# Side-chain requirements of a minibinder against a YgjP-like metallopeptidase domain

The surface covered by the binder comprises an exposed β-strand, a neighbouring helix with both hydrophobic and charged side chains, and a proline-rich loop that follows the helix. It belongs to a bacterial YgjP-like metallopeptidase domain-containing protein. The binder has 64 residues, arranged in two helices and extended loops.

Target sequence: MSATGETESPARDCVHWGRTTIHYEISFRARKTLAISVHPDLRVSVTAPLDSDPEVIRARVRKHGAWIREQWRELELYLPKQPPRRFVNGETHRYLGRQYRLRAIQGEVNSVKCLRGYFQITSREEPTPALARRRLEAWLRDRAEAVFHQRLEVCQTRAEREGIPRPILKIKRMRKRWGSCAADGTITLNLELIQAPKECIDYVIMHELCHLEEAHHGPRFWALLEKLMPDYDQRRALLNRVIAQ

Starting binder sequence: MGFYLGGPNDTPEQKALIENFRAEPAKFKIDEDDDETPEKRKQQQKDFRAFLKNFSEQQAKLFQ

Folding the sequences together gives this model.
């Protein structure tokens, strides 16, 4: 927390901790001990006693490197990586690995069409961002129901040859993962996965299907996944690239 | 790239949420003293996770 001092430039330094370089700002205060803060924007700040030696400060920051990295990891798990969607005309939205521009118009018949690079949302009411959001999200949820069940059938045809039972499929918005597998044989897919190419959707489905037989990511799990989908690693890499944008 | 922690087009309510998040002290801090125990550190980490979860939920509601 900094309530004042916007006109002052604090000292800055850095240390190497493993492969990580930790950059930090230093504020000197009348105190006996050193304190390290990790801020929500990932900045690291150090509050140090007035007569502190820069090399001593570097050693203390390095000492707490594991803690700093853990805070960064926690922030990565919970903070959004993309700006919130505003649902205004011209805004891009992903669907099945491609980007489409939103086009909300007023017309005679309510419809949502995905064509020629656009999501065209026609409403009898005057278009607003809230209306466009509601219409597009409903359309995407309906598409996810159809697409995820279709891709499950494709993946299950291969998985059943390895004795994997047919799961119950649920779809919901998830914050931390693309999918999950419950002990009762339910797999859950993240609604946001509708943004990804079908081959990436297949990867997530096959990954969760393998969990019906192998609960942990051990050698048996990876051997099973590779047997069912030899190019899984390529699909995982593609998923990371497409959605991270 | 980084995380989305606000932008110029946010509403006053959205800006206030982000500003309050950035200003939250103590939960993101380690102070070198003799009182730190494994139990205290574990509780601090639990509090940190709870804070992040609450912020994430509030942001999702406000930025819908």

Every structure here is modeled, and every statement about binding is a prediction drawn from those models rather than a measurement. Each variant is built on, and compared with, the working design, meaning the best design up to that point. Swaps always refer to binder residues.

## 1. Y4K and L5V

Once Y4K and L5V are introduced, the predicted interaction with the target weakens. In the starting binder's N-terminal loop, Y4 forms a backbone hydrogen bond with target P80 and lies against P80, Q82, P83 and P84, while L5 touches target P40 and L79. The variant cannot be placed reliably, so its contacts are unknown. Lysine plausibly fits proline rings less well than a flat aromatic does, and valine has less reach than leucine, but the two effects cannot be separated.

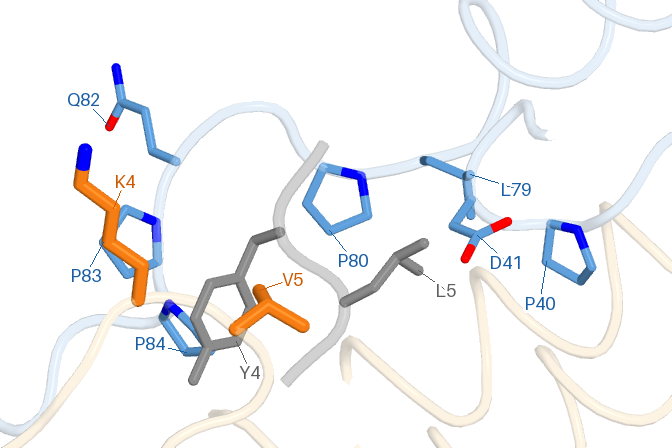
Y4K and L5V overlaid on the earlier pose near target P40, L79, P80 and P84, with old side chains gray, new ones orange and target residues blue. Each close-up shows one of several predicted models, with close polar atoms joined by dashes; the discussion ignores those that don't recur across predictions.

## 2. Y4V and F48S

Predicted binding after Y4V and F48S is worse than that of the working design. F48, in the binder's second helix, normally rests on Q71, E74 and L75 of the target helix. No dependable pose emerges, but both swaps replace a large ring with a small side chain, which probably leaves less surface buried.

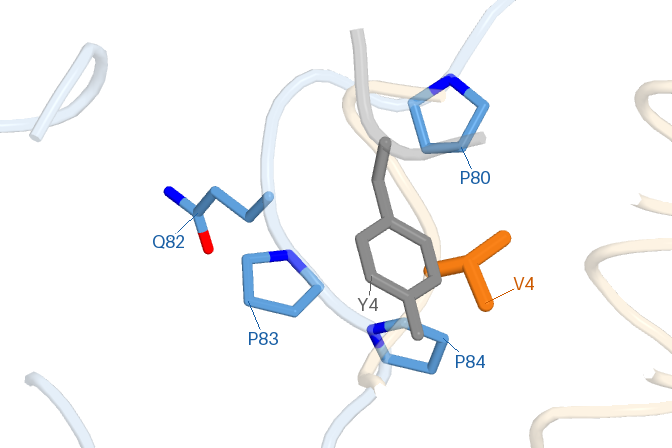
Y4V overlaid on the earlier pose beside target P80, Q82, P83 and P84.

## 3. F3Y and L5I

This variant combines F3Y with L5I, and the model suggests that binding is essentially unaffected. The original F3 sits among target L42, L75, E76 and L79. Tyrosine keeps the ring, and isoleucine keeps the size and hydrophobicity of L5, which may explain the tolerance, although the pose is too uncertain to confirm it. The swaps are not kept.

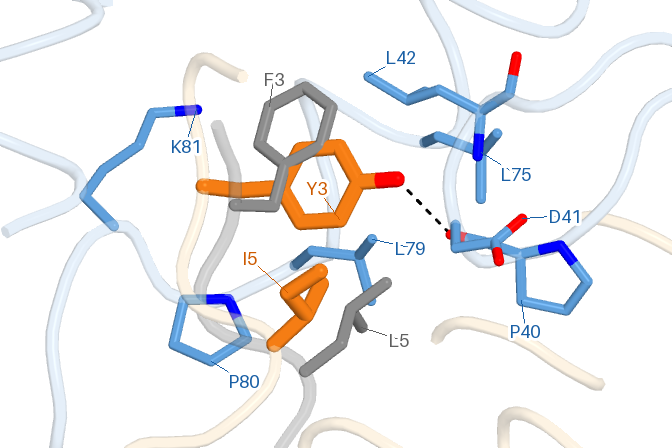
F3Y and L5I near target P40, L42, L75 and L79.

## 4. Y4H and L52F

The Y4H and L52F variant is expected to bind less tightly than the working design. L52, in the second helix, fits against target E74, L75 and Y78. Phenylalanine may be too bulky there, and histidine offers the target prolines a smaller, more polar ring than tyrosine. Without a reliable pose, both explanations remain conjecture.

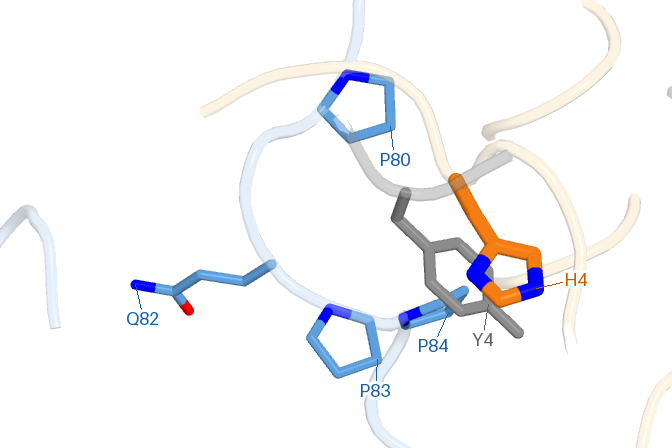
Y4H overlaid on the earlier pose next to target P80, Q82, P83 and P84.

## 5. A23P and I30F

With A23P and I30F in place, the modeled interaction weakens. A23 makes no lasting target contact, but it lies in the first helix, which proline could distort. I30 pairs its backbone with target strand residue I36 and sets its side chain against I36, H64 and W67, where a rigid ring might not fit. The variant's position is unresolved, and either swap could be responsible.

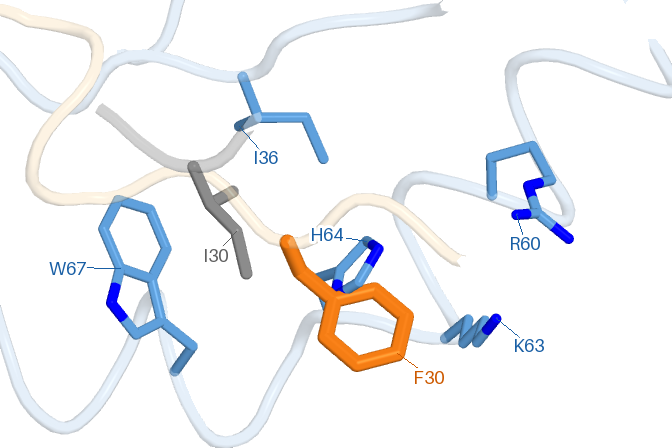
I30F overlaid on the earlier pose among target I36, H64 and W67.

## 6. Y4I and F21V

Computed binding after Y4I and F21V falls below that of the working design. F21, in the first helix, shares target P40 and L79 with binder L5. The model finds no trustworthy placement for the variant. Both replacements are hydrophobic, so the loss suggests that size or ring shape also matters at one or both positions.

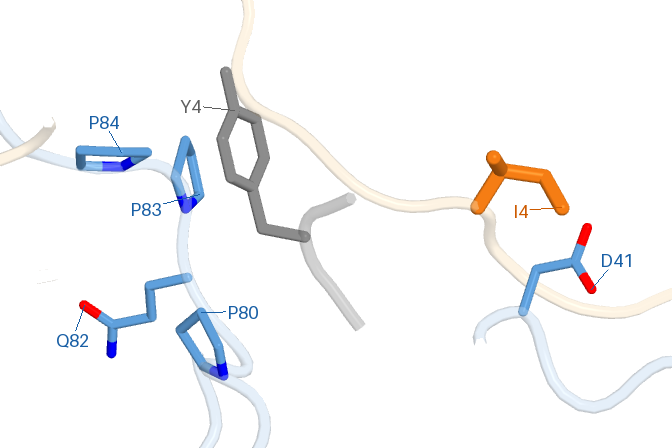
Y4I overlaid on the earlier pose alongside target P80, Q82, P83 and P84.

## 7. Y4K and L5F

Here Y4K is modeled with L5F, and the pair appears to impair binding, again without a settled pose. A larger residue facing target P40 and L79 does not rescue the lysine variant. Every replacement of Y4 so far accompanies a predicted loss, which implicates the tyrosine, although it is never changed alone.

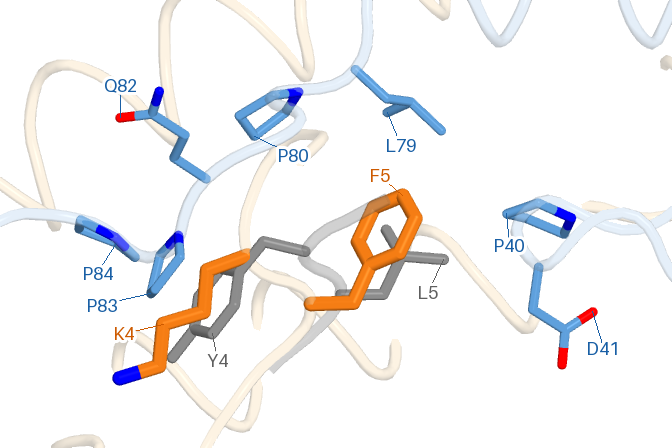
Y4K and L5F overlaid on the earlier pose near target P40, L79, P80 and P84.

## 8. G2Q

The G2Q variant is predicted to bind about as tightly as the working design. Glycine and glutamine alike only graze target K81, so the added side chain seems to find little to engage. The starting binder remains the working design.

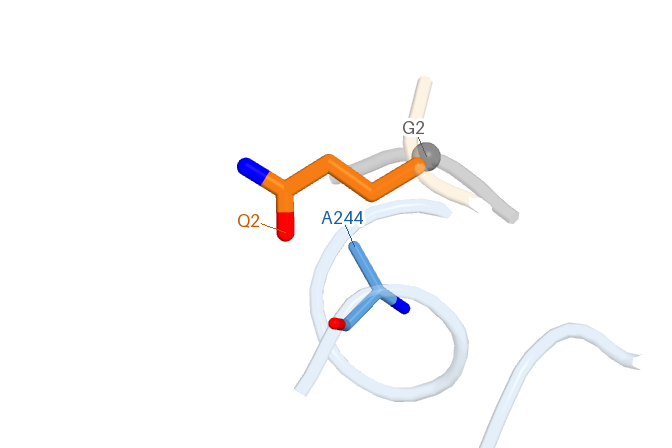
G2Q shown with target A244.

## 9. F3H and F28L

When F3H and F28L are introduced, the predicted interaction stays about as strong as before. Of the target residues that F3 touched, H3 retains only L79. In the binder's central loop, L28 preserves the backbone hydrogen bond to target V38, but its side chain meets W67 and Q71, whereas F28 met V38 and P40.

Elsewhere, binder F51 gains contact with target P40, while Y4 leaves target P84, F48 leaves target Q71, and R49 loses its salt bridge to target E70. The gains may offset the losses, and neither swap is retained.

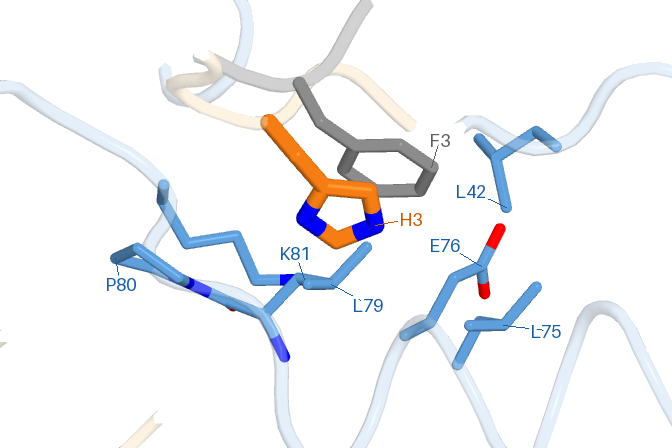
F3H near target L42, L75, E76 and L79.

## 10. G2Q and D33G

Predicted binding after G2Q and D33G is better than that of the working design. Q2 only brushes target P80 and K81. G33, in the central loop, lightly touches target T33, whereas D33 had no persistent contact.

Because G2Q alone is neutral, D33G is the likelier source of the gain, though such faint contacts do not explain it. Glycine may let the backbone turn more easily just beyond binder E32, which pairs with target L34. Both swaps enter the working design.

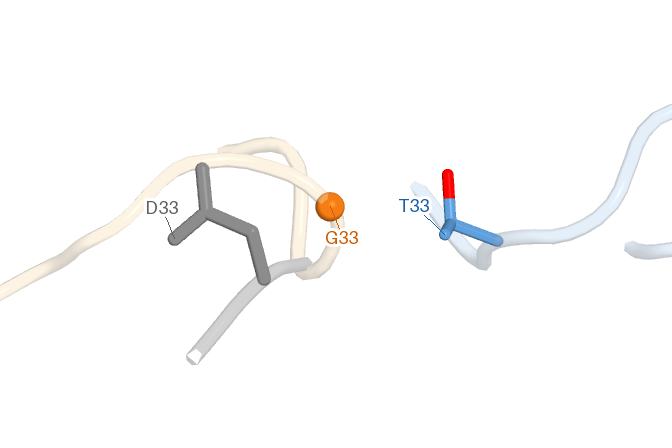
D33G beside target T33, with the old binder overlaid on the new pose.

## 11. I30S and L52F

The swaps modeled here are I30S and L52F, and they appear to impair binding severely. No reliable pose is obtained. Serine would withdraw most of the hydrophobic surface that I30 offers target I36, H64 and W67, while phenylalanine may crowd target L75 and Y78. With both a larger and a smaller replacement of I30 now accompanying losses, a medium aliphatic side chain seems to suit the site, though neither is tested alone.

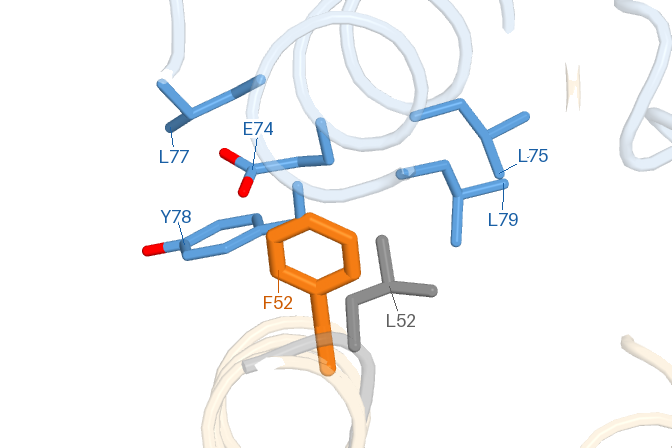
L52F overlaid on the earlier pose against target E74, L75 and Y78.

## 12. R41E and F55L

The R41E and F55L variant is expected to hold the target less tightly than the working design. Both positions lie in the second helix, where R41 skims target H64 and W67, and F55 rests on target L79. Leucine may cover L79 less fully, and the charge reversal places an acid near a target helix that already carries several glutamates. The pose is uncertain, so neither idea can be checked.

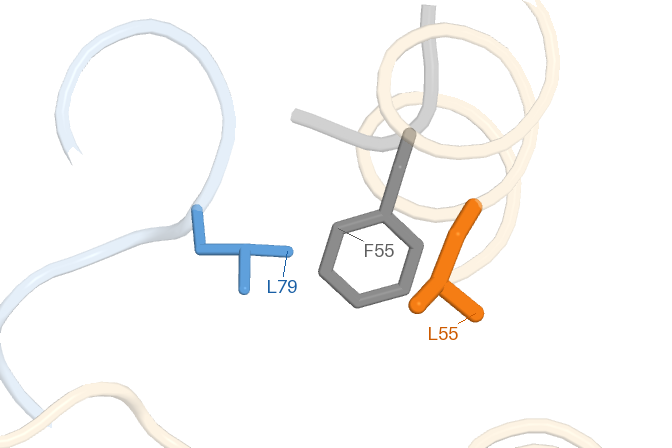
F55L next to target L79.

## 13. E36F and Q59F

Once E36F and Q59F are introduced, the predicted interaction strengthens. Binder loop position 36 has no stable target contact before or after. In the second helix, Q59 makes only glancing contact with target P80 and P84 in the working design, whereas F59 settles against P80.

Aromatic rings pack well on proline, making Q59F the more plausible contributor, although it is not isolated. The gain comes despite the loss of binder D10's salt bridge to target R86, I30's contact with target H64, and S56's hydrogen bond to the backbone of target Y78. Both swaps are carried forward.

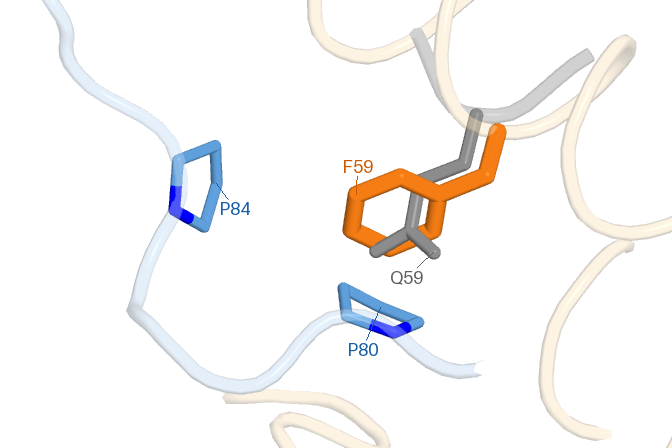
Q59F beside target P80 and P84.

## 14. K29M and R49K

Computed binding after K29M and R49K surpasses that of the working design. Loop residue M29 lies on target A35, as K29 did, and K49 preserves the packing and salt bridge that R49 made with target E74. The only new contact is between binder E32 and target R60.

These changes explain little on their own. In the starting design, however, K29 sits near the like charge of target R31, so a neutral methionine may relieve some repulsion. Both swaps are kept.

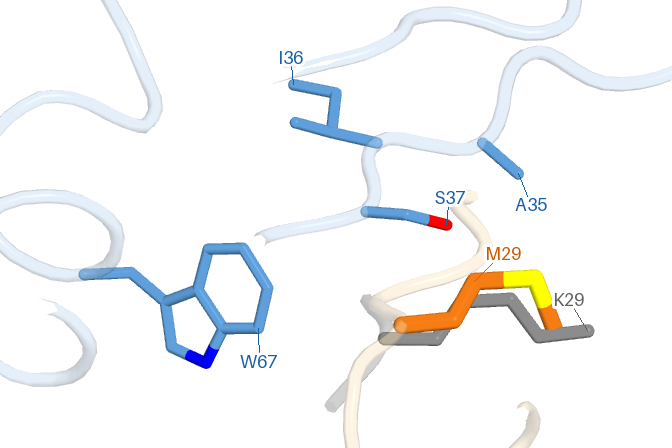
K29M near target A35, I36, S37 and W67.

## 15. P25M

Modeled alone, P25M appears to enhance binding. P25, in the first helix, has no consistent target contact, whereas M25 reaches target P40 and L75. Its flexible, nonpolar side chain probably extends the hydrophobic cluster between the target's strand and helix, and removing proline may also relax the binder's backbone.

The adjoining loop rearranges its contacts. Binder I30 regains target H64 but stops packing on I36, and F28 loses both its backbone bond to target V38 and its contact with P40. The net effect is favorable in the model, and M25 joins the working design.

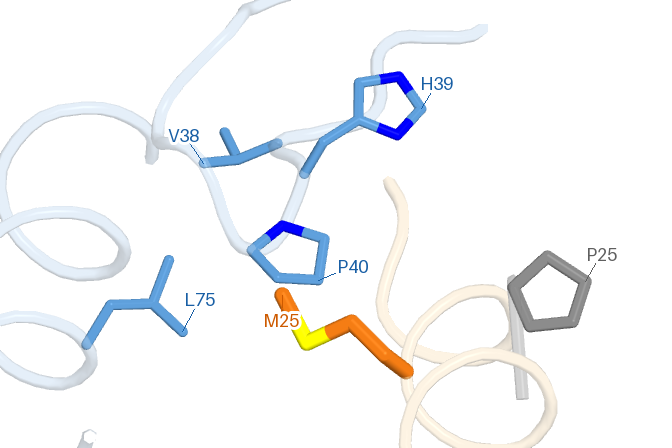
P25M near target V38, H39, P40 and L75, with the old binder overlaid on the new pose.

## 16. M1L and L52R

The M1L and L52R variant is predicted to bind far less tightly than the working design. M1 lies against target E76 and K81, but L1 finds no steady partner. R52 forms a salt bridge with target E74 and still touches Y78, yet gives up L75. Binder S56 recovers its hydrogen bond to the backbone of target Y78, while K53 loses its packing on Y78 and Q64 its packing on target R133.

An exposed salt bridge probably repays little of the lost hydrophobic contact. Together with the L52F variants, this suggests that position 52 prefers a compact nonpolar side chain, although M1L may share responsibility here.

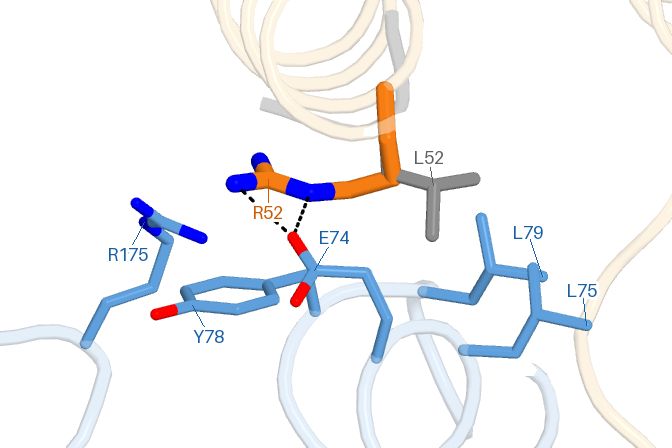
L52R among target E74, L75, Y78 and L79.

## The final design and what the target favors

The best design overall is variant 15, which carries G2Q, P25M, K29M, D33G, E36F, R49K and Q59F. Its interface is modeled with confidence, and it is predicted to bind far better than the starting binder.

Final binder sequence: MQFYLGGPNDTPEQKALIENFRAEMAKFMIDEGDDFTPEKRKQQQKDFKAFLKNFSEQFAKLFQ

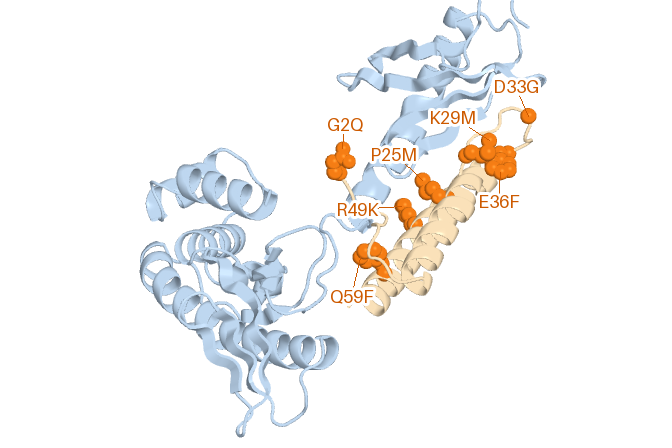
The whole final complex, with the target pale blue, the binder pale orange and the side chains that differ from the start as orange spheres.

The predictions favor broad nonpolar coverage of target P40, L75, Y78 and L79, supplied by binder L5, F21, M25, F48, L52 and F55. The clearest evidence is for methionine at position 25, the only swap predicted to help on its own. Position 3 also contributes but seems to tolerate other rings. The target's proline-rich loop appears to prefer aromatic partners, with binder Y4 against P83 and P84, and F59 against P80.

Along the target strand, the models favor backbone pairing through binder I30 and E32, a medium aliphatic side chain at 30, and possibly a neutral residue at 29 and glycine at 33. Complementary charges line the edge, where binder D31 meets target R31, E32 meets target R60, and K49 meets target E70.

The changes to avoid, inferred from paired swaps, are replacing Y4, shrinking the aromatics at 21, 48 or 55, making position 30 bulky or small and polar, and putting a ring or a charge at 52.